The target is interleukin-1 receptor-associated kinase 4.

Target sequence: GSSGSSGMNKPLTPSTYIRNLNVGILRKLSDFIDPQEGWKKLAVAIKKPSGDDRYNQFHIRRFEALLQTGKSPTCELLFDWGTTNCTVGDLVDLLVQIELFAPATLLLPDAVPQTVKSLPPSGPSSG

Starting binder sequence: NFPFPLSEEDREIARELIEEAKDVFERLEEAFEELSDEAEKNGDEYLGMIGFNVNIAAYYLDEAIDNAEALL

A model of the two together, with the target as the first chain:
Amino acid sequence: GSSGSSGMNKPLTPSTYIRNLNVGILRKLSDFIDPQEGWKKLAVAIKKPSGDDRYNQFHIRRFEALLQTGKSPTCELLFDWGTTNCTVGDLVDLLVQIELFAPATLLLPDAVPQTVKSLPPSGPSSG
Amino acid sequence: NFPFPLSEEDREIARELIEEAKDVFERLEEAFEELSDEAEKNGDEYLGMIGFNVNIAAYYLDEAIDNAEALL
Repeated sequence: GSSGSSGMNKPLTPSTYIRNLNVGILRKLSDFIDPQEGWKKLAVAIKKPSGDDRYNQFHIRRFEALLQTGKSPTCELLFDWGTTNCTVGDLVDLLVQIELFAPATLLLPDAVPQTVKSLPPSGPSSG
Repeated sequence: NFPFPLSEEDREIARELIEEAKDVFERLEEAFEELSDEAEKNGDEYLGMIGFNVNIAAYYLDEAIDNAEALL
């Protein structure tokens, strides 16, 4: 059942609201961001307009508990953050800042520095 | 305690129910897309939030479908 993303033909722009990302995109983001505590790096990086952290350690522990139930902390984080007017551009800026270039490229290929986006499997030796 | 293999009859019933759930998922995706499009056209943030809640429901339904299929 995760292949129902019929709306993947809509182009994403930097002004697209995070709340408008469909299930297919959200599941791909989880695949890229959940591993190796990428979701935690993202949560720590999110700021309020004031510049203060949006998520404190209490929030982060709640997201972390989701892993023990088999749920995606990335999706839960985006569901909470998506209640604001945050955009794909905001998310990509943060993903680049925390060096998660694959999900950033998934969302906005033109916004990611060319040296890190254009060489899929160029770095690793073939196994 | 449900680790026993399902009977063929029960397995068929479960498969049919899962297919119905997939149909519901598709309807939620369509509703989400319609709500998002209308919200964007009209600058209607409230309608956009309704669509967001529909999309969240679709996400969890999709997850439930995957979990159910894994038991068959």

All structures and effects on binding described here come from computational prediction, not from laboratory measurement.

Candidate 1. In the starting design, the initial reference, binder Asn55 hydrogen-bonds to the backbone of target Leu21, while Tyr59 lies against target Val23, Arg27, Cys75 and Phe79. What does Asn55→Ile + Tyr59→Phe do?

Prediction: The pair is expected to reduce affinity. No reliable binding pose emerges, so the new contacts are unknown. Both mutations remove polar groups, but their effects cannot be separated.

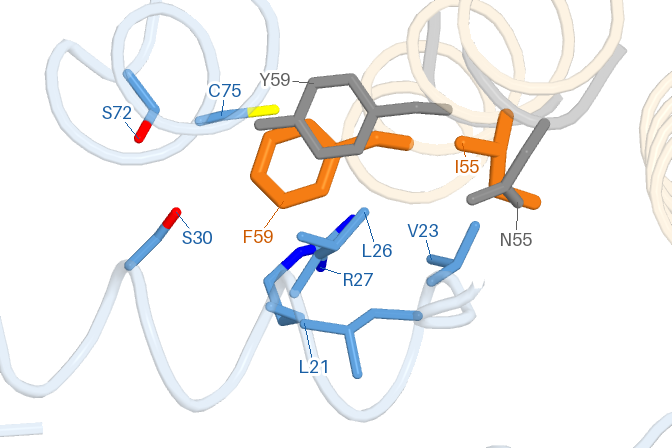
Asn55→Ile + Tyr59→Phe, with old side chains in gray, new ones in orange and target residues, including Leu21, Val23 and Arg27, in blue. The close-ups each come from a single predicted structure, whose polar contacts are dashed; some don't hold up in repeat predictions, and the text doesn't count them.

Candidate 2. Binder Phe25 rests on target Val23, and Asp66 forms a salt bridge with target Arg27. How does Phe25→Leu + Asp66→Glu fare?

Prediction: There is a large predicted loss, and the binder cannot be placed with confidence. Both mutations conserve chemical character, so side-chain shape or length may matter at one or both sites.

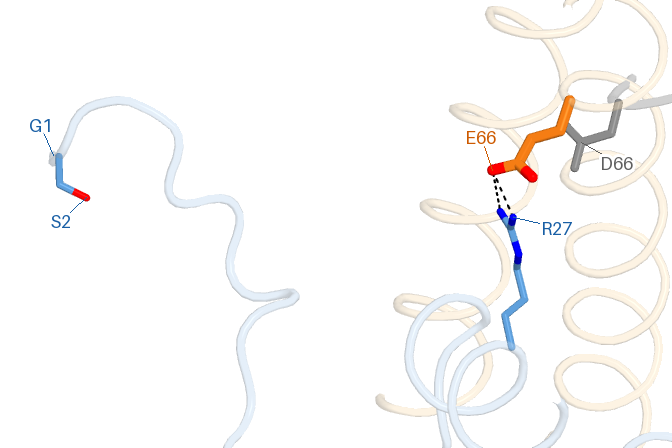
Asp66→Glu with target Gly1, Ser2 and Arg27.

Candidate 3. Binder Ser36 only grazes target Asn20, and binder Glu69 has no lasting contact with the target. What follows from Ser36→Asp + Glu69→Gln?

Prediction: Predicted binding is reduced, with no dependable pose. Adding a charge at the edge of the interface could be unfavorable, but the sparse original contacts do not explain the result.

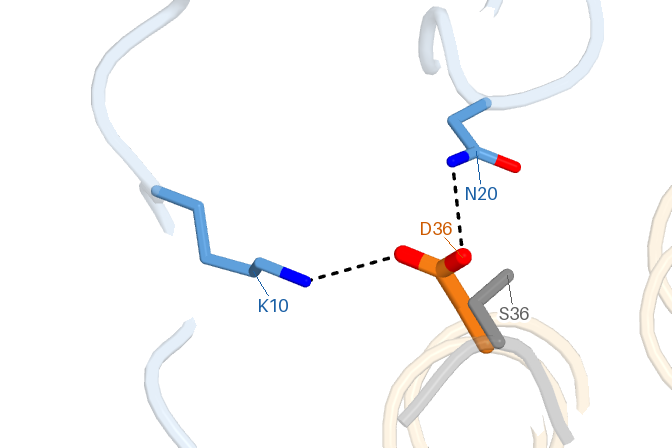
Ser36→Asp with target Lys10 and Asn20.

Candidate 4. Binder Tyr59 contacts target Val23, Arg27, Cys75 and Phe79. Its neighbor Tyr60 lies against target Glu76 and Phe79, hydrogen-bonding to the former. What is the effect of Tyr59→Ile + Tyr60→Arg?

Prediction: The combination is predicted to be severely damaging and leaves the docking uncertain. Removing both rings from the binder's second helix plausibly strips away much of the cover over target Phe79.

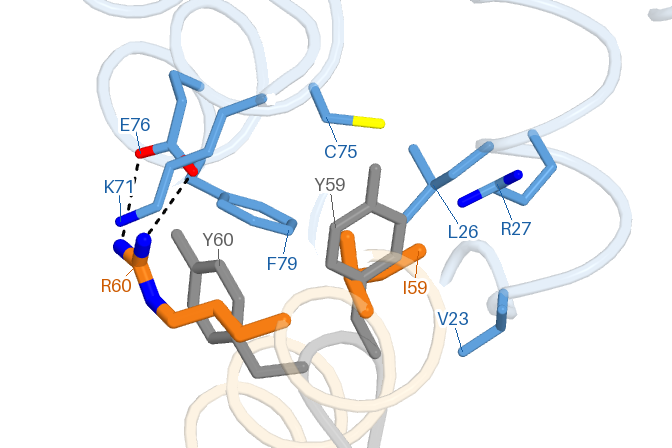
Tyr59→Ile + Tyr60→Arg with target Val23, Arg27, Cys75, Glu76 and Phe79.

Candidate 5. Binder Phe32 sits against target Asn20 and Asn22, while Asp66 pairs with target Arg27. What happens with Phe32→Met + Asp66→Ser?

Prediction: Predicted binding is essentially unchanged, and the reference stays. Met32 only brushes those asparagines, Ser66 makes no steady contact, and binder Tyr59 loses its packing against target Arg27. Neither the phenyl ring nor this salt bridge appears indispensable.

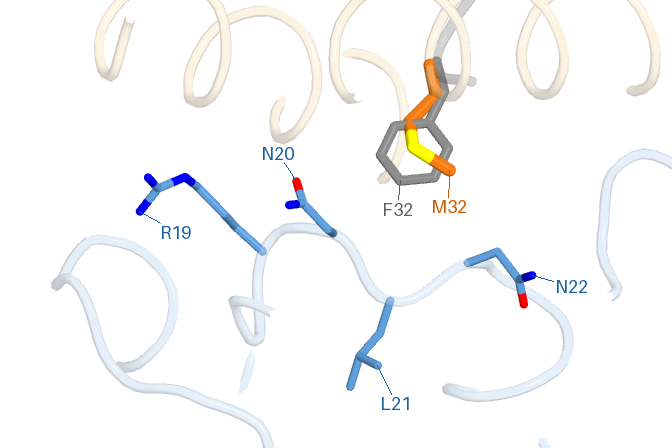
Phe32→Met with target Arg19, Asn20, Leu21 and Asn22.

Candidate 6. Binder Phe52 nestles among target Arg19, Phe79, Gly82 and Thr83, and Asn55 bonds to the backbone of target Leu21. How does Phe52→Trp + Asn55→Pro compare with the reference?

Prediction: It is expected to reduce affinity sharply, and no credible pose is found. Proline lacks the backbone NH that helices use for hydrogen bonding and may distort the second helix, while tryptophan may be too bulky.

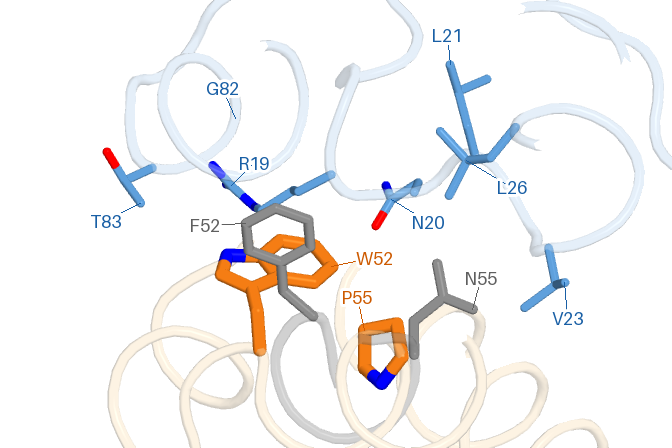
Phe52→Trp + Asn55→Pro laid onto the earlier design's pose, with target Arg19, Leu21, Gly82 and Thr83.

Candidate 7. Binder Phe32 touches target Asn20 and Asn22, and Asp37 makes a salt bridge with target Lys10. What comes of Phe32→Tyr + Asp37→Glu?

Prediction: Predicted binding is greatly reduced, without a trustworthy pose to inspect. Both side chains grow longer, perhaps fitting less well against the target's loops.

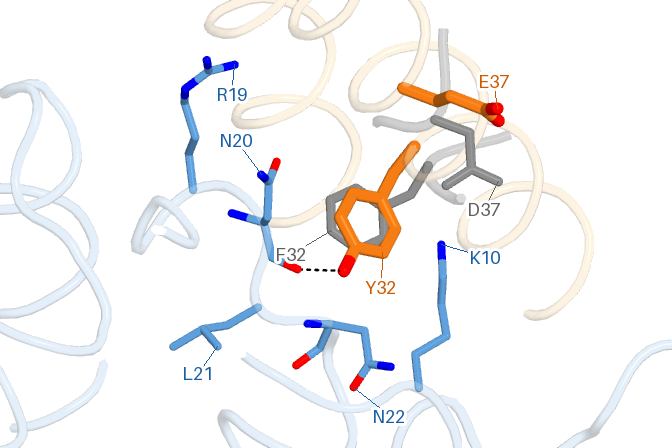
Phe32→Tyr + Asp37→Glu with target Lys10, Arg19, Asn20 and Asn22.

Candidate 8. Binder Phe52 contacts target Arg19, Gly82 and Thr83, binder Tyr59 contacts target Val23, Arg27 and Cys75, and both meet target Phe79. What does Phe52→Asn + Tyr59→Trp do?

Prediction: The result is a predicted loss, with the binder's placement unresolved. A small polar asparagine probably cannot replace the phenyl ring's packing, though the larger ring at position 59 may also contribute.

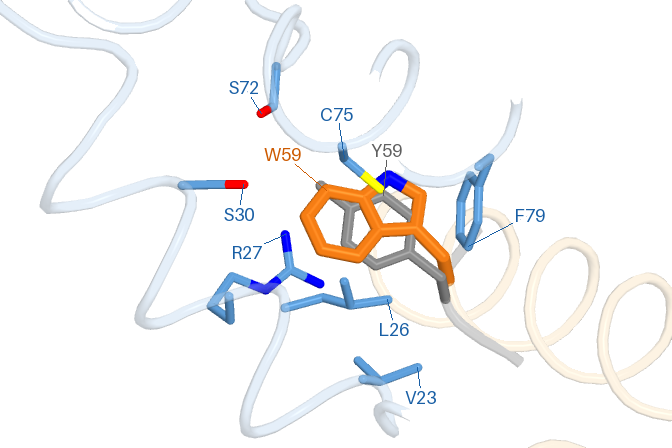
Tyr59→Trp with target Val23, Arg27, Cys75 and Phe79.

Candidate 9. Binder Phe32 lies against target Asn20 and Asn22, and Asn55 hydrogen-bonds to the backbone of target Leu21. How does Phe32→His + Asn55→Ile fare?

Prediction: There is a large predicted gain, and this candidate becomes the reference. His32 keeps contact with target Asn20 and hydrogen-bonds to the backbone of target Arg19. Ile55 packs against target Asn22 and Val23, and binder Glu29 gains a hydrogen bond to that valine's backbone.

Histidine's polar ring seems suited to the exposed backbone, and isoleucine to the nonpolar valine. Neither earns sole credit, especially since Asn55→Ile accompanies a predicted loss in candidate 1.

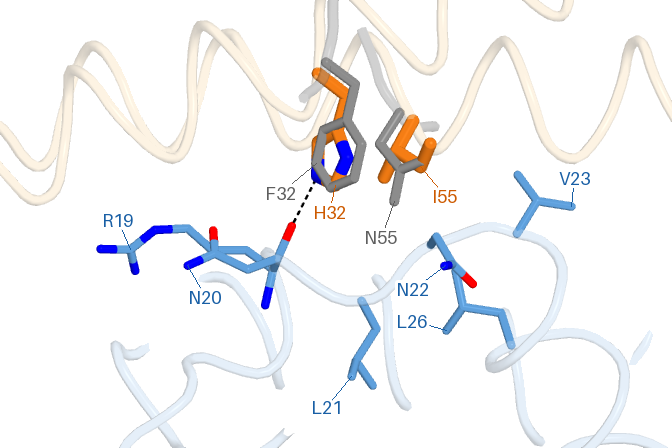
Phe32→His + Asn55→Ile with target Arg19, Asn20, Asn22 and Val23.

Candidate 10. In the new reference, binder Glu29 bonds to the backbone of target Val23, and Met49 rests on target Arg19 and Thr83. What follows from Glu29→Tyr + Met49→Tyr?

Prediction: The pair is predicted to be highly damaging, and no well-defined complex results. Bulky rings replace flexible side chains, possibly breaking the backbone bond or crowding the methionine's site.

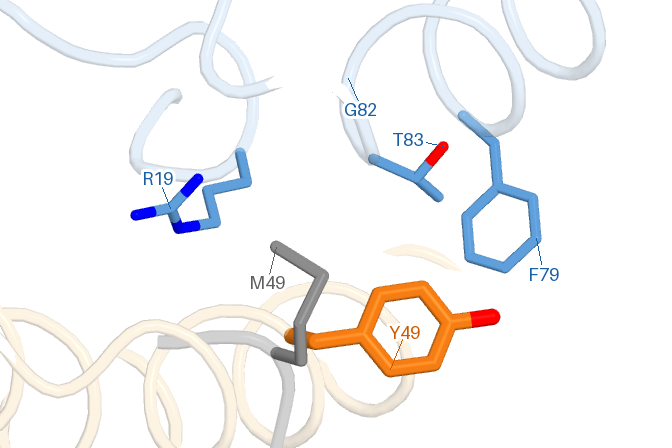
Met49→Tyr with target Arg19, Phe79, Gly82 and Thr83.

Candidate 11. Binder Glu26 has no stable target contact, whereas Met49 touches target Arg19 and Thr83. What is the effect of Glu26→Gln + Met49→Asp?

Prediction: Predicted binding is strongly reduced. Gln26 remains unengaged, and Asp49 hardly reaches the methionine's partners. Binder Tyr59 and Tyr60 leave target Phe79, while binder Asn53, Ile56 and Tyr59 pick up contacts with target Phe79, Cys75 and Ser30, respectively. A short, charged aspartate is probably a poor substitute for methionine's long nonpolar chain.

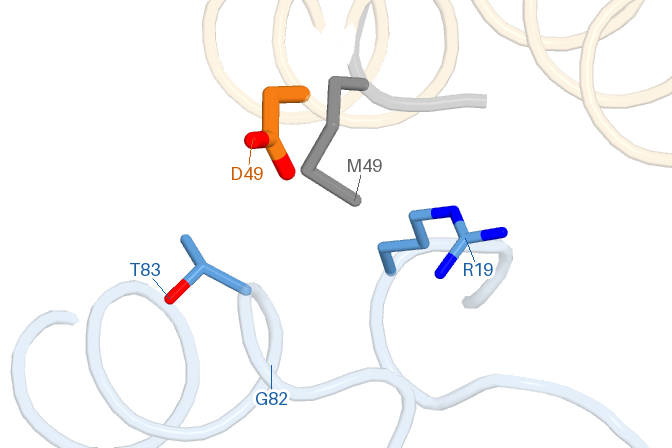
Met49→Asp with target Arg19, Gly82 and Thr83.

Candidate 12. Binder Glu40 hydrogen-bonds to target Asn20, and Met49 lies against target Arg19 and Thr83. What happens with Glu40→Tyr + Met49→His?

Prediction: A large predicted loss results, and the binder shifts. Tyr40 meets target Tyr17, while His49 retains only target Thr83. Hydrogen bonds form to target Arg27, Ser30 and Ser72, but binder Asp37, Ile55 and Tyr59 lose target Lys10, Asn22 and Val23, respectively. The new bonds apparently do not repay the disruption.

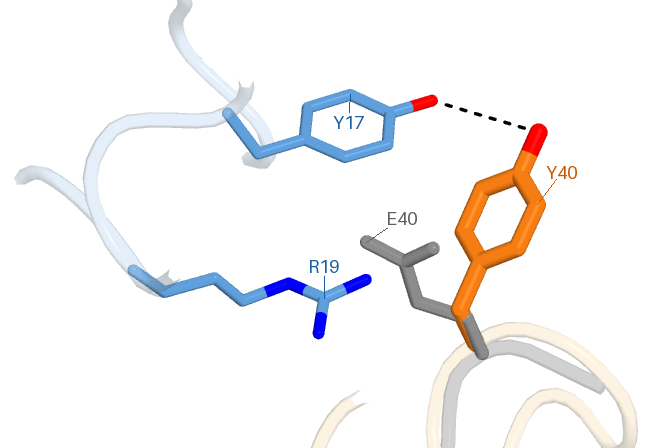
Glu40→Tyr with target Tyr17 and Arg19, the old binder laid onto the new pose.

Candidate 13. Binder Ile55 contacts target Asn22 and Val23, while Asp62 touches the same valine and forms a salt bridge with target Arg27. What does Ile55→Asn + Asp62→Tyr do?

Prediction: These mutations are expected to reduce affinity. Asn55 recovers its bond to the backbone of target Leu21, Tyr62 packs against target Val23 and Arg27, and binder Tyr59 loses contact with target Leu26. Giving up the isoleucine's packing, the salt bridge or both may account for the decline.

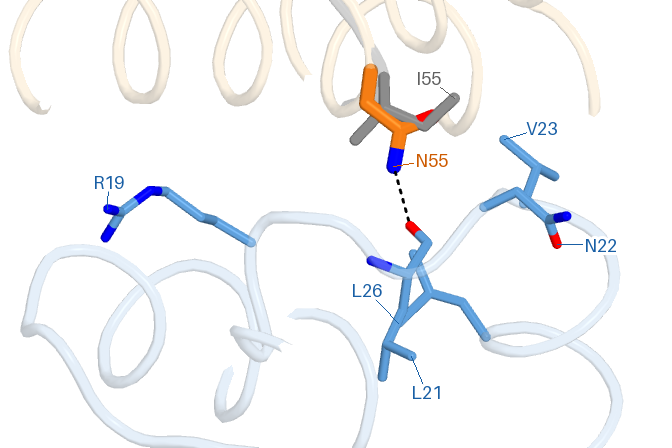
Ile55→Asn with target Leu21, Asn22, Val23 and Leu26.

Candidate 14. Binder Glu33 makes no persistent target contact, and Glu45 hydrogen-bonds to target Asn85. How does Glu33→Gln + Glu45→Gln fare?

Prediction: Predicted binding is reduced. Gln33 stays unengaged, and Gln45 bonds instead to the backbone of target Thr83. Binder Phe52 trades target Thr83 for Leu78, and binder Ile56 reaches target Cys75. Target Phe79 gains binder Asn53 but loses Tyr59 and Tyr60. The change of bonding partner may unsettle packing along the second helix.

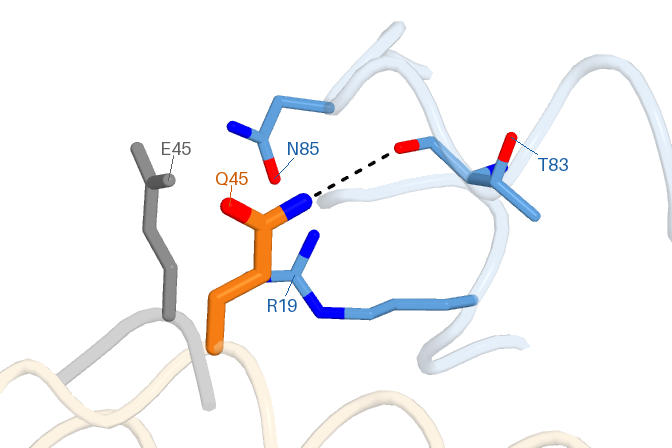
Glu45→Gln with target Arg19, Thr83 and Asn85.

Candidate 15. Binder Tyr46 has no lasting target contact, while Tyr60 hydrogen-bonds to target Glu76 and rests on target Phe79. What comes of Tyr46→Asp + Tyr60→Asn?

Prediction: Predicted binding is improved, and both mutations join the reference. Neither new residue contacts the target steadily, so the contacts do not explain the gain. The interactions of Tyr60 appear dispensable in this setting.

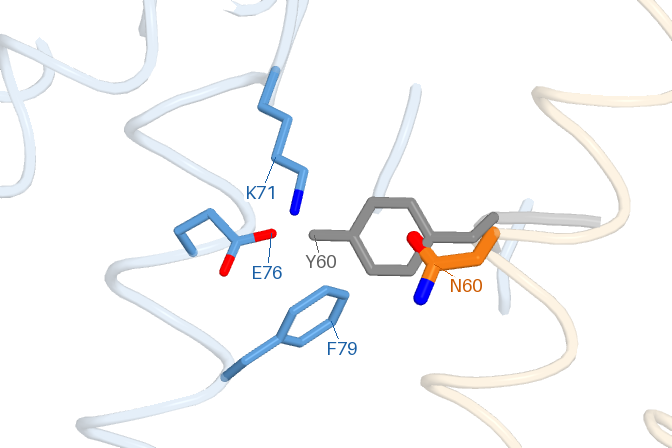
Tyr60→Asn with target Lys71, Glu76 and Phe79.

Candidate 16. Binder Glu30 has no regular partner on the target, and Glu45 bonds to target Asn85. What is the effect of Glu30→Leu + Glu45→Leu?

Prediction: The pair is expected to reduce affinity substantially. Leu30 finds no steady partner, and Leu45 only skims target Arg19 and Asn85. Binder Met49 loses target Arg19, although binder Asp62 gains packing against target Arg27. Leucine's side chain cannot hydrogen-bond, which may loosen this end of the interface.

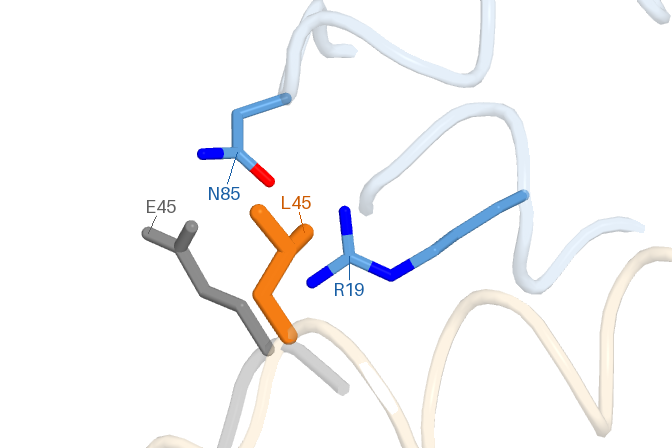
Glu45→Leu with target Arg19 and Asn85.

Candidate 17. Binder Ala58 lightly touches target Val23, and Asp66 forms a salt bridge with target Arg27. What follows from Ala58→Trp + Asp66→His?

Prediction: The predicted loss is large, with no reliable pose. Since losing this salt bridge is predicted to be tolerated in candidate 5, crowding by tryptophan is a plausible cause, though histidine may also sit poorly beside the arginine.

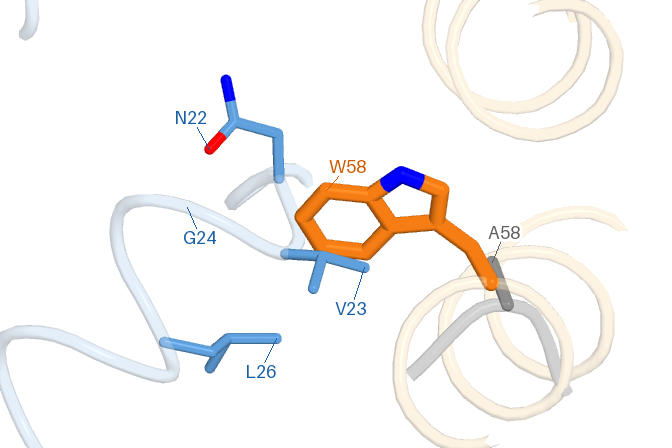
Ala58→Trp laid onto the earlier design's pose, with target Asn22, Val23, Gly24 and Leu26.

The best design overall is candidate 15, which carries Phe32→His + Tyr46→Asp + Asn55→Ile + Tyr60→Asn. Its predicted binding is greatly improved over the start, and its interface is modelled with confidence.

Final binder sequence: NFPFPLSEEDREIARELIEEAKDVFERLEEAHEELSDEAEKNGDEDLGMIGFNVIIAAYNLDEAIDNAEALL

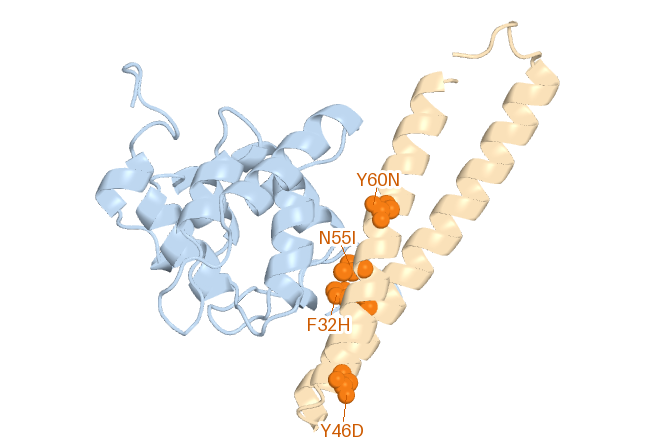
The whole final complex, with the target in pale blue, the binder in pale orange and side chains that differ from the start as orange spheres.

Against this target, the predictions favor a nonpolar strip along the binder's second helix. Met49 and Phe52 cover target Arg19 and Thr83, while Phe52, Ile56 and Tyr59 gather around target Phe79. Ile55 and Tyr59, with Phe25 from the first helix, cover target Val23.

Around that strip, they favor polar side chains. Binder His32 and Glu29 bond to the target backbone, Ser36 and Glu40 to target Asn20, and Glu45 to target Asn85. Binder Asp37 pairs with target Lys10, and Asp62 and Asp66 with target Arg27, though the Asp66 bridge appears optional. His32 together with Ile55 gives the largest predicted gain, and small polar residues at binder positions 46 and 60 are favored as a pair.

The predictions disfavor candidates that replace binder Met49, Phe52 or Tyr59, remove the charge of Glu45, put proline in the second helix or add bulk at Ala58. Even conservative swaps can accompany large predicted losses. Because the mutations come in pairs, each preference at a single position remains an inference.